Engineer: The target is a polyketide cyclase from Pseudomonadota: MGNMNLKIQRDFDFPIARVWDVLGDFGNIGWGAPGIQVDQIGTGPGMTRRLHMPGMEPIDEVLEAIDHSARRFSYTIPRGMPMPITNYRAEVELESLGDDRCRVHWGAVGDATGDFTGEQAAEILNGAYAQMLDALNAHLSQG

The starting nanobody, numbered sequentially, is: QVQLQESGGGLVQAGGSLRLSCAASGNINLSYDTGWYRQAPGKEREFVAAIYHKDLTEYADSVKGRFTISRDNAKNTVYLQMNSLKPEDTAVYYCASFVFLYWGQGTQVTVSS

Predicted starting complex, target first:
Amino acid sequence: MGNMNLKIQRDFDFPIARVWDVLGDFGNIGWGAPGIQVDQIGTGPGMTRRLHMPGMEPIDEVLEAIDHSARRFSYTIPRGMPMPITNYRAEVELESLGDDRCRVHWGAVGDATGDFTGEQAAEILNGAYAQMLDALNAHLSQG
Amino acid sequence: QVQLQESGGGLVQAGGSLRLSCAASGNINLSYDTGWYRQAPGKEREFVAAIYHKDLTEYADSVKGRFTISRDNAKNTVYLQMNSLKPEDTAVYYCASFVFLYWGQGTQVTVSS
């Protein structure tokens, strides 16, 4: 069992407020999961976004904390984690790069499972994060 | 419309081979995490194989040594080479993006004894 630690960042050519309107609305993940039924259970810290997988148990993502003034939130995945990682906890924080640009910081910790090292699990997670940030950019570019 | 499309299924005798393909349309990039799942009648969909970022791979114990997952990033396509097929491999095979959230319609694989 190896510790997994990942920190990535990506710059967006959109105002920080626009990006936060999307990311800070934790229960609305349709921009990254357009073909999946998502249930919001609760509101604010402790709320769950439940992603229903065809023929499988759902993925539960739970909001741990959110600070709208700092444009930061953290979350966990206690059920249905689709990657070889347990004890997953992640944090997202936005940084302004001026009026029309911002930076998304996305980091996570957890424990690698199966035959993977922590570094390999981080590479797997990096692939998942890259895909989600591509979807975010596509969503923002449409509106 | 974002979609994944599987192909390459069919009827094959035990011991035979098939190669499944998964092609993406729209903005899906299969160079990230992509996997194969299968579902037999009356059963839950189960993991078969995955190819992750940096070409890390993972296989279900039941297919190790017989199945090989690979991809061609230039064609945005992921493959599942299935050798030494057994009747218990009979199922509908689905490709999926692993973060979620894009699933194909499936391709039937039937292995006769």
């Amino acid at each position: 069992m190896g510790n997994m630690n990942l920190k990535i960042q990506r710059d967006f050519d959109f105002p920080i407020a626009r990006v936060w309107d999307v990311l800070g609305d934790f229960g609305n993940i349709g921009w990254g999961a357009p073909g999946i039924q998502v249930d919001q259970i609760g509101t604010g810290p402790g709320m769950t976004r439940r992603l229903h997988m065809p023929g499988m148990e759902p993925i539960d993502e739970v909001l741990e904390a959110i600070d709208h003034s700092a444009r930061r939130f953290s979350y966990t995945i206690p059920r249905g984690m689709p990657m070889p990682i347990t004890n997953y906890r992640a944090e997202v924080e936005l940084e302004s790069l001026g009026d029309d640009r911002c930076r998304v910081h996305w980091g996570a910790v957890g424990d690698a499972t199966g035959d993977f090292t922590g570094e390999q699990a981080a590479e797997i997670l990096n692939g998942a994060y890259a895909q989600m940030l591509d979807a975010l950019n596509a969503h923002l570019s449409q509106g | 419309q974002v979609q994944l499309q599987e192909s390459g299924g069919g009827l094959v005798q035990a011991g035979g081979s098939l190669r499944l393909s998964c092609a993406a349309s729209g903005n899906i990039n299969l160079s990230y995490d992509t996997g194969w799942y299968r579902q037999a009648p009356g059963k839950e969909r189960e993991f078969v194989a995955a190819i992750y970022h940096k070409d890390l791979t993972e296989y279900a114990d039941s297919v190790k040594g017989r199945f090989t997952i690979s991809r061609d990033n230039a064609k945005n396509t992921v493959y599942l080479q299935m050798n030494s097929l057994k009747p218990e491999d009979t199922a509908v095979y689905y490709c999926a993006s692993f973060v979620f959230l894009y699933w194909g319609q499936g391709t039937q694989v039937t292995v006769s004894s």

Analyst: The structures and outcomes discussed here come from a structural model, so they are plausible predictions that no measurement has confirmed.

Engineer: What does Tyr32→Phe/Tyr52→Lys/Leu101→Pro/Tyr102→Phe do to the binder?

Analyst: It is predicted to weaken binding greatly, leaving no reliable pose. Phe32 lacks the hydroxyl for hydrogen bonding to target Asp134, and Lys52 brings charge where tyrosine met the target's hydrophobic Phe116 and Ile124. Proline may also distort CDR3. The starting design remains the incumbent.

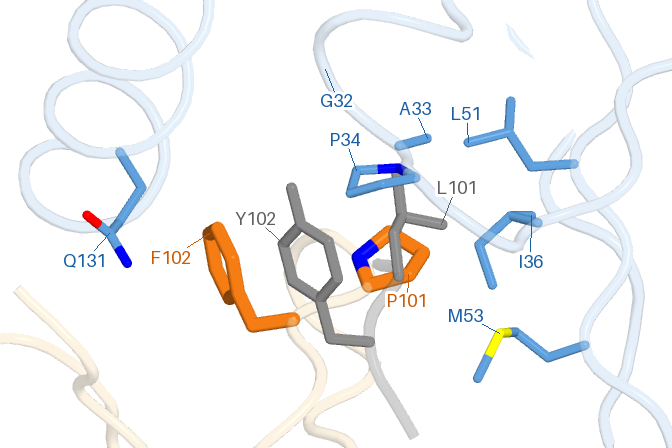
Leu101→Pro/Tyr102→Phe near target Pro34, Ile36 and Met53, with old side chains gray, new ones orange and target residues blue. Each close-up shows one of several predicted models, with close polar atoms joined by dashes; the discussion ignores those that don't recur across predictions.

Engineer: And Tyr32→Ser/Phe100→Val/Leu101→Phe?

Analyst: Predicted binding is about unchanged, so the incumbent stays. Ser32 gives up the bond to target Asp134, while Phe101 keeps leucine's hydrophobic partners, target Ala33, Ile36, Leu51 and Met53. New contacts from binder Asn29 and Phe98 may offset the losses.

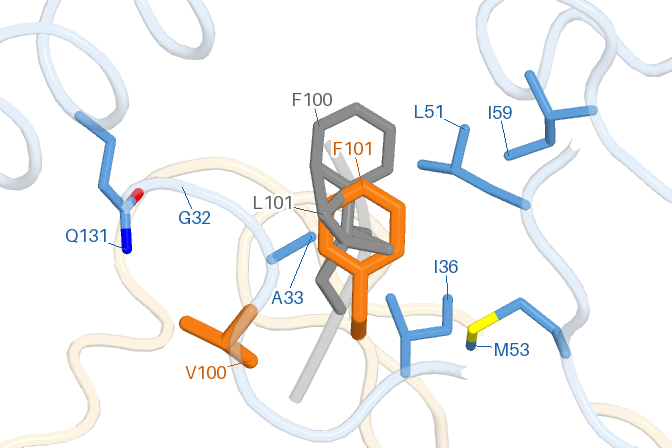
Leu101→Phe/Phe100→Val near target Ile36, Leu51 and Met53.

Engineer: What about Leu30→Asn/Glu58→Tyr/Phe98→Leu/Val99→Ile?

Analyst: This also leaves predicted binding about level, and nothing is kept. Binder position 30 has no steady contact either way. Tyr58 adds target Gly114 and Ile99 adds target Gln131, to no apparent net benefit.

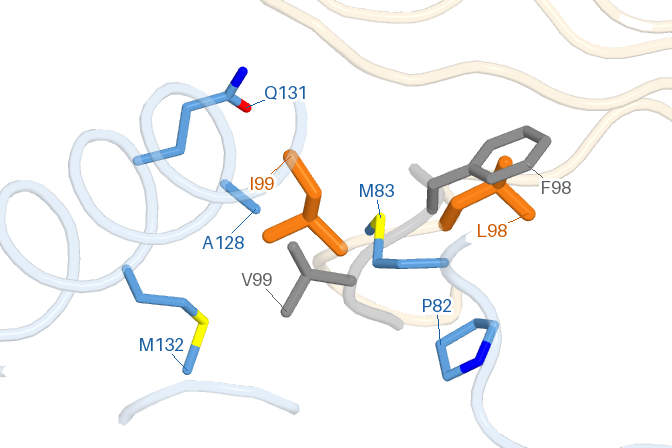
Val99→Ile/Phe98→Leu near target Pro82, Ala128 and Met132.

Engineer: How does Asp33→Asn/Val99→Thr/Phe100→Leu fare?

Analyst: It is predicted to strengthen binding and becomes the incumbent. In CDR1, Asn33 hydrogen-bonds to the backbone of target Ile124, plausibly because its amide can donate where aspartate cannot. In CDR3, Thr99 moves from target Ala128 and Met132 to Met83, and Leu100 settles against target Met53 and Pro82, where phenylalanine made only glancing contact. Their separate contributions are unknown.

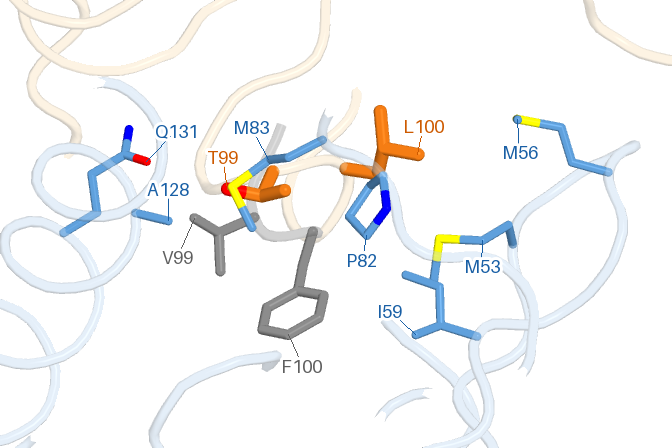
Val99→Thr/Phe100→Leu near target Met53, Pro82 and Met83.

Engineer: What happens with Asn27→Phe/Lys54→Asn/Ser97→Lys/Leu100→Val?

Analyst: The set is predicted to weaken binding sharply and is dropped. Lys97 loses serine's hydrogen bond to target Gln131, and Asn54 removes a positive charge beside target Glu123. Both may matter, though Phe27 and Val100 gain hydrophobic contacts.

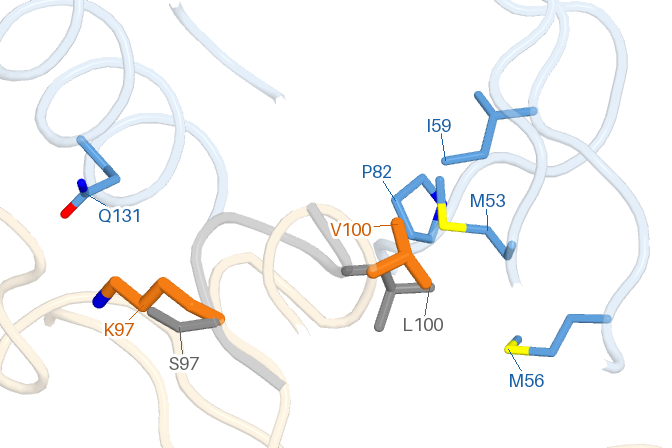
Leu100→Val/Ser97→Lys near target Met53, Pro82 and Gln131.

Engineer: And Asn29→Ser alone?

Analyst: It makes no real difference to predicted binding and is not kept. Ser29 gains a hydrogen bond to target Gln131, but through its backbone, which asparagine can offer too.

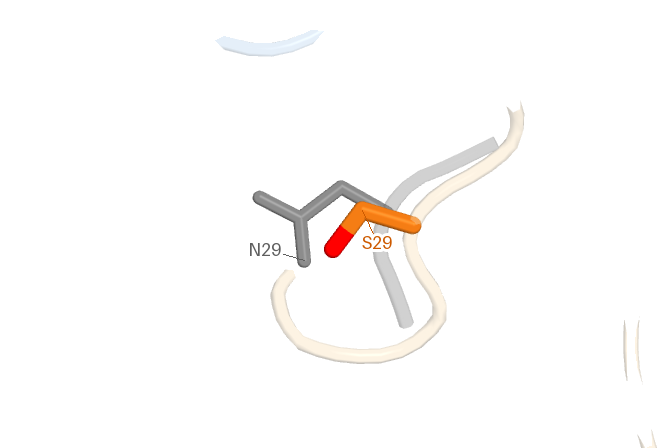
Asn29→Ser, with no target residue close enough to draw.

Engineer: What comes of Tyr32→Lys/Asn33→Thr/Leu56→Ser?

Analyst: It is predicted to weaken binding severely, with no dependable pose, so the incumbent holds. The replaced residues supplied hydrogen bonds to target Asp134 and Ile124, plus leucine's cover over target Gln120 and Ile124. Changing them together may remove too much support along that helix.

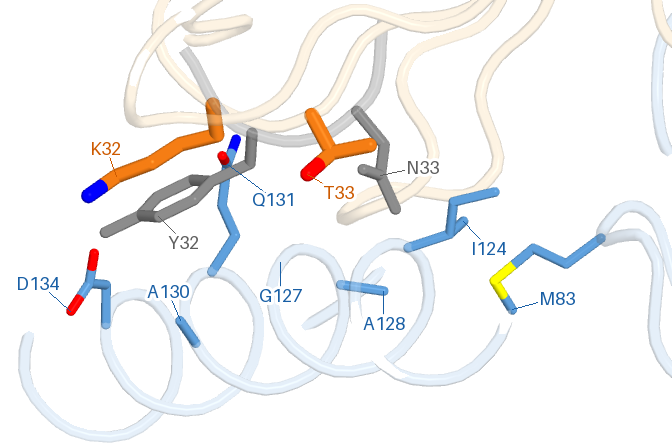
Tyr32→Lys/Asn33→Thr near target Ile124, Gly127 and Asp134.

Engineer: How about His53→Tyr/Lys54→Arg/Ser97→His/Leu101→Asn?

Analyst: These are predicted to weaken binding greatly and are discarded. Tyr53 and His97 preserve their predecessors' contacts, while Arg54 only grazes target Glu123. Asn101 trades target Ala33 and Met53 for Ile36, and its polar amide probably suits that greasy patch poorly.

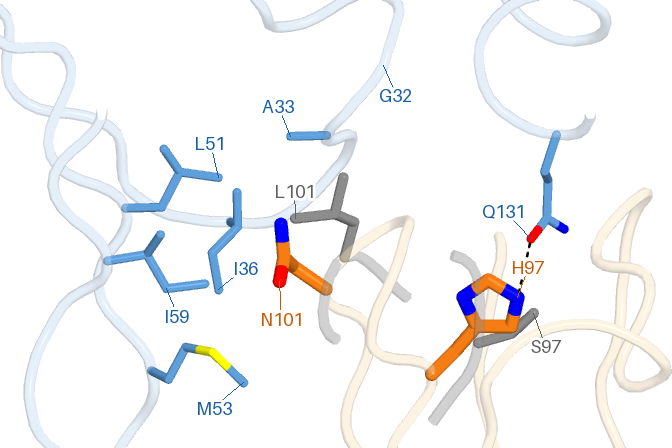
Leu101→Asn/Ser97→His near target Ile36, Met53 and Gln131.

Engineer: And Asn27→Arg/Thr57→Ala/Thr99→Leu/Leu100→Gln?

Analyst: That is predicted to weaken binding, so the incumbent stands. Binder positions 27 and 57 remain peripheral. Leu99 adds target Pro82, but polar Gln100 lies among target Met53, Met56 and Pro82, and binder Ser97 loses its bond to target Gln131. Either could contribute.

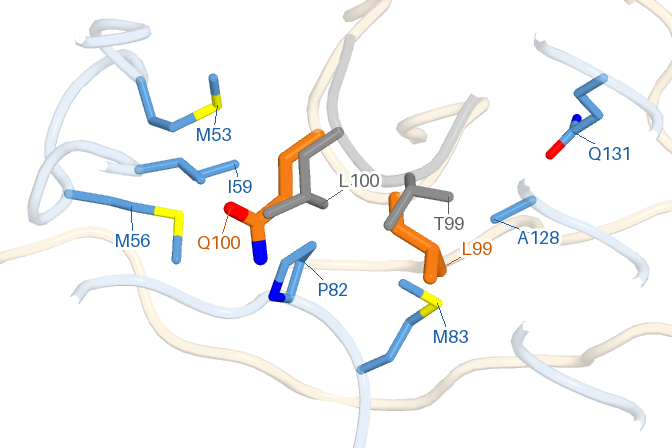
Thr99→Leu/Leu100→Gln near target Met53, Pro82 and Met83.

Engineer: What does Tyr52→Asn/His53→Arg/Leu56→His do in CDR2?

Analyst: It is predicted to weaken binding drastically and is set aside. The model cannot place this binder with confidence. Tyr52 and Leu56 together covered target Phe116, Gln120 and Ile124, a job that more polar residues probably do less well.

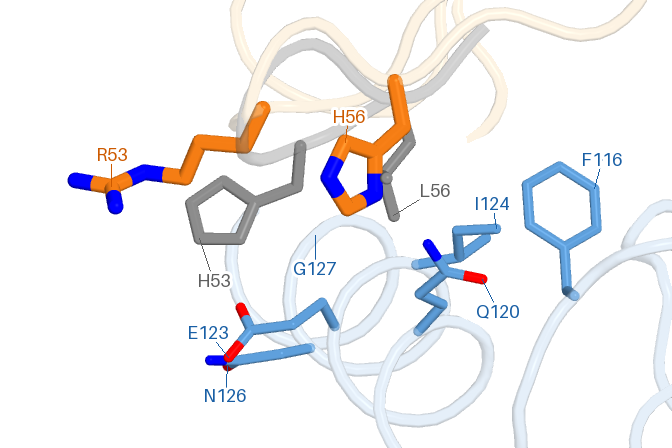
His53→Arg/Leu56→His, laid onto the earlier design's pose, near target Gln120, Glu123 and Ile124.

Engineer: And Asn27→Ala/Tyr52→Pro/Tyr102→Phe?

Analyst: We keep the incumbent, as these are predicted to weaken binding substantially. Phe102 still meets target Pro34, but Pro52 retains target Ile124 without Phe116. The pose shifts and binder Tyr32 loses its bond to target Asp134, suggesting that Tyr52 helps position the whole nanobody.

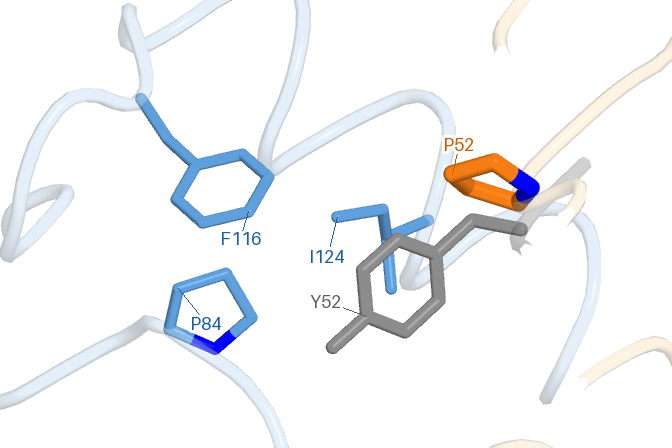
Tyr52→Pro near target Pro84, Phe116 and Ile124.

Engineer: What about Leu56→Gly/Thr57→Tyr/Phe98→Tyr/Leu100→Thr?

Analyst: This is predicted to weaken binding greatly and is not adopted. Without a trustworthy pose the cause is uncertain, but Gly56 has no side chain to cover target Ile124, and Thr100 offers target Met53 and Pro82 less hydrophobic surface.

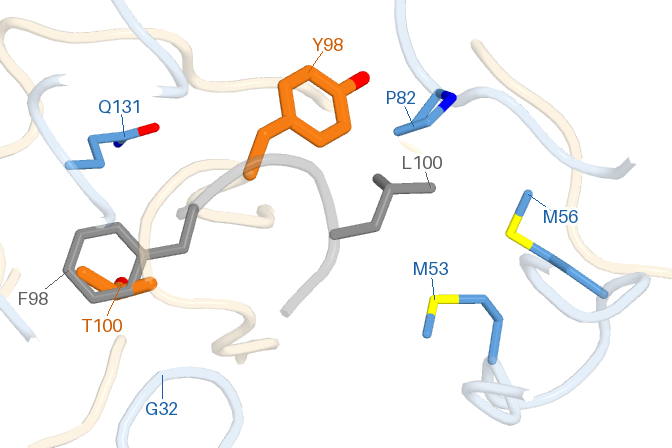
Leu100→Thr/Phe98→Tyr, laid onto the earlier design's pose, near target Met53, Pro82 and Gln131.

Engineer: How does Tyr52→Arg/Leu101→Thr/Tyr102→Gln turn out?

Analyst: It is predicted to weaken binding heavily, with no credible pose, and the incumbent remains. All three become more polar where they faced the target's nonpolar groups: Phe116 and Ile124, Ala33 and Met53, and Pro34, respectively. That mismatch is a likely cause.

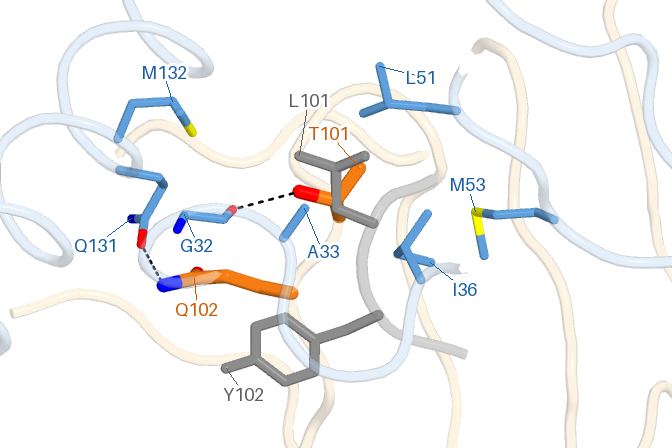
Leu101→Thr/Tyr102→Gln near target Ala33, Ile36 and Met53.

Engineer: And Phe98→Leu by itself?

Analyst: That substitution is predicted to strengthen binding, giving a new incumbent. Its own contacts don't explain why: phenylalanine rested against target Gln131, whereas leucine only brushes target Pro82. The smaller residue may let CDR3 settle differently, since binder Thr99 now hydrogen-bonds to target Gln131 in place of Ser97, and binder Leu101 reaches target Ile36, Leu51 and Ile59. It brought no net gain alongside the third round's other substitutions, so context seems to matter.

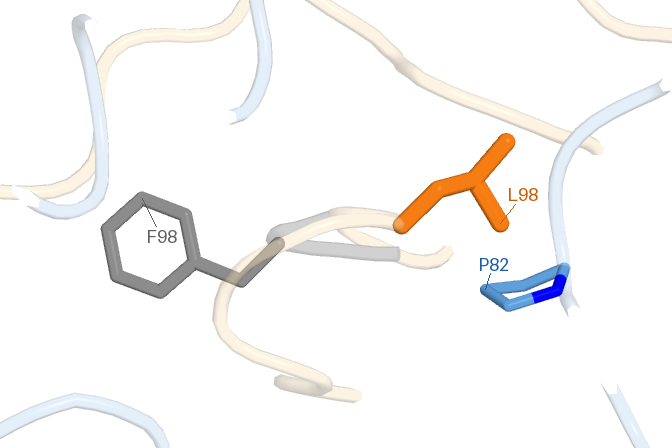
Phe98→Leu near target Pro82, with the old binder laid onto the new pose.

Engineer: What follows from Leu98→Ile/Thr99→Phe/Leu100→Tyr?

Analyst: They are predicted to weaken binding and are not retained. Tyr100 gains a hydrogen bond to the backbone of target Pro82, but Phe99 cannot keep threonine's bond to target Gln131. Binder Leu101 also loses target Ile36 and Leu51, perhaps because the added bulk displaces it.

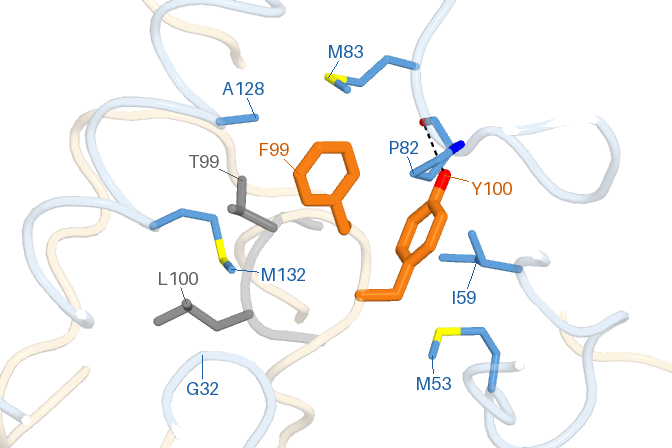
Thr99→Phe/Leu100→Tyr near target Pro82, Met83 and Met132.

Engineer: And Tyr32→Arg/Leu100→Lys/Leu101→Asp?

Analyst: This combination is predicted to weaken binding markedly, leaving the incumbent in place. Arg32 forms a salt bridge with target Asp134 but approaches the like-charged target Arg10. Lys100 sits among the target's methionines, and Asp101 abandons target Ile36, Leu51, Met53 and Ile59 for Ala33. Charge is probably costly on this hydrophobic surface.

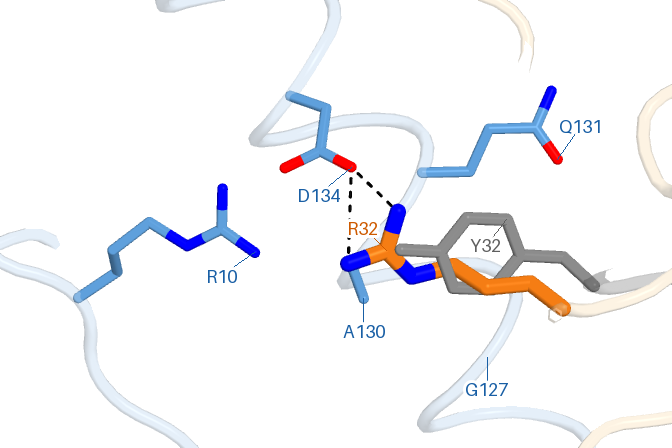
Tyr32→Arg near target Arg10, Gln131 and Asp134.

Engineer: What about Asn29→Ser/His53→Tyr/Thr57→Ile/Ser97→Ile?

Analyst: Together they are predicted to strengthen binding, and all four enter the incumbent. Tyr53 exchanges target Glu123 for Asn126 while staying over Gly127, whose lack of a side chain may leave room for the ring. Ser29 keeps a backbone bond to target Gln131, and Ile57 and Ile97 make only slight contact. No substitution can be credited alone, and Tyr53 also appeared in the eighth round's much weaker prediction.

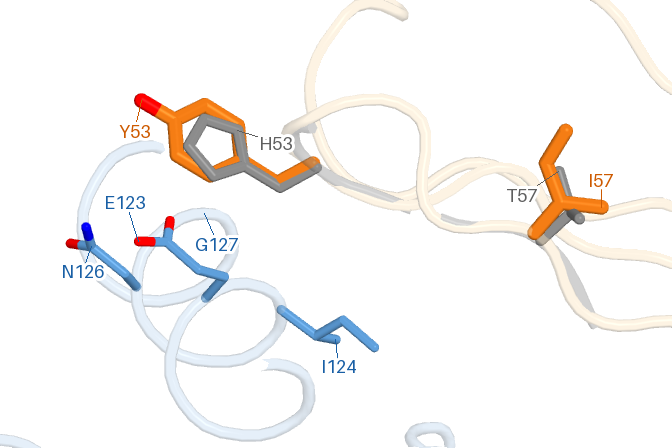
His53→Tyr/Thr57→Ile near target Glu123, Asn126 and Gly127.

Engineer: And Tyr32→Ser/Lys54→Asp/Leu56→Ile/Leu101→Phe?

Analyst: The set is predicted to weaken binding greatly and is rejected. Ile56 and Phe101 keep leucine's contacts, but Ser32 loses target Asp134, and Asp54 puts negative charge beside target Glu123. Ser32 and Phe101 were tolerated in the second round, so repulsion is a reasonable suspect, though the background differs.

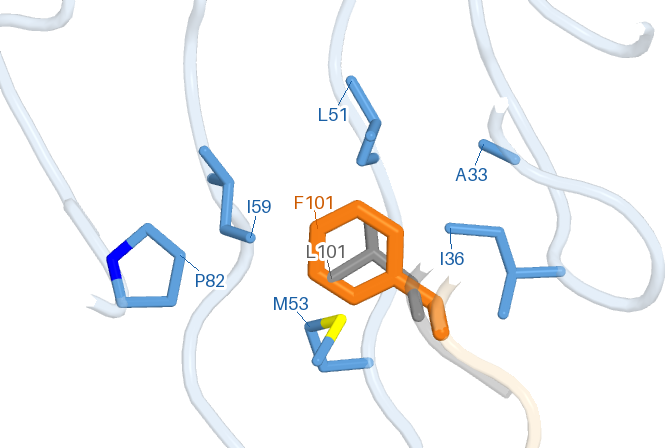
Leu101→Phe near target Ile36, Leu51, Met53 and Ile59.

Engineer: Which design is best overall?

Analyst: The incumbent, carrying Asn29→Ser/Asp33→Asn/His53→Tyr/Thr57→Ile/Ser97→Ile/Phe98→Leu/Val99→Thr/Phe100→Leu. Its modelled interface is confident, and the substitutions are predicted to strengthen binding greatly over the start.

Its sequence is: QVQLQESGGGLVQAGGSLRLSCAASGNISLSYNTGWYRQAPGKEREFVAAIYYKDLIEYADSVKGRFTISRDNAKNTVYLQMNSLKPEDTAVYYCAILTLLYWGQGTQVTVSS

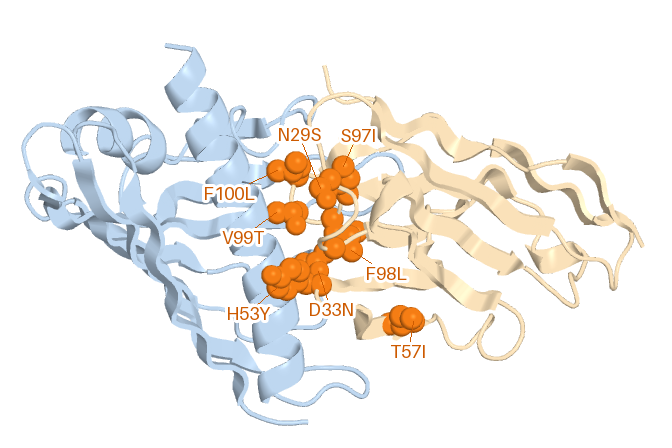
The final complex, with the target pale blue, the binder pale orange and side chains that differ from the start as orange spheres.

Engineer: What does this target want from a binder?

Analyst: The predictions favor hydrophobic cover in two places. Binder Leu101 meets target Ile36, Leu51, Met53 and Ile59, with Tyr102 against target Pro34. Nearby, the unchanged framework residues Tyr37, Arg45 and Trp103 hold the target loop from Met53 to Met56. In the second area, binder Tyr52 and Leu56 cover target Phe116, Gln120 and Ile124.

Along the target helix, they favor neutral hydrogen bonders: binder Tyr32 to Asp134, Asn33 to the Ile124 backbone and Thr99 to Gln131, though Ser32 was tolerated once. The best design also has a ring at binder position 53 and moderately sized leucines at 98 and 100.

They disfavor polar or charged residues at binder positions 100 and 101, replacing Tyr52, shrinking Leu56, bulk at 99 and negative charge facing target Glu123. Most of these lessons rest on combined substitutions, so they remain inferences.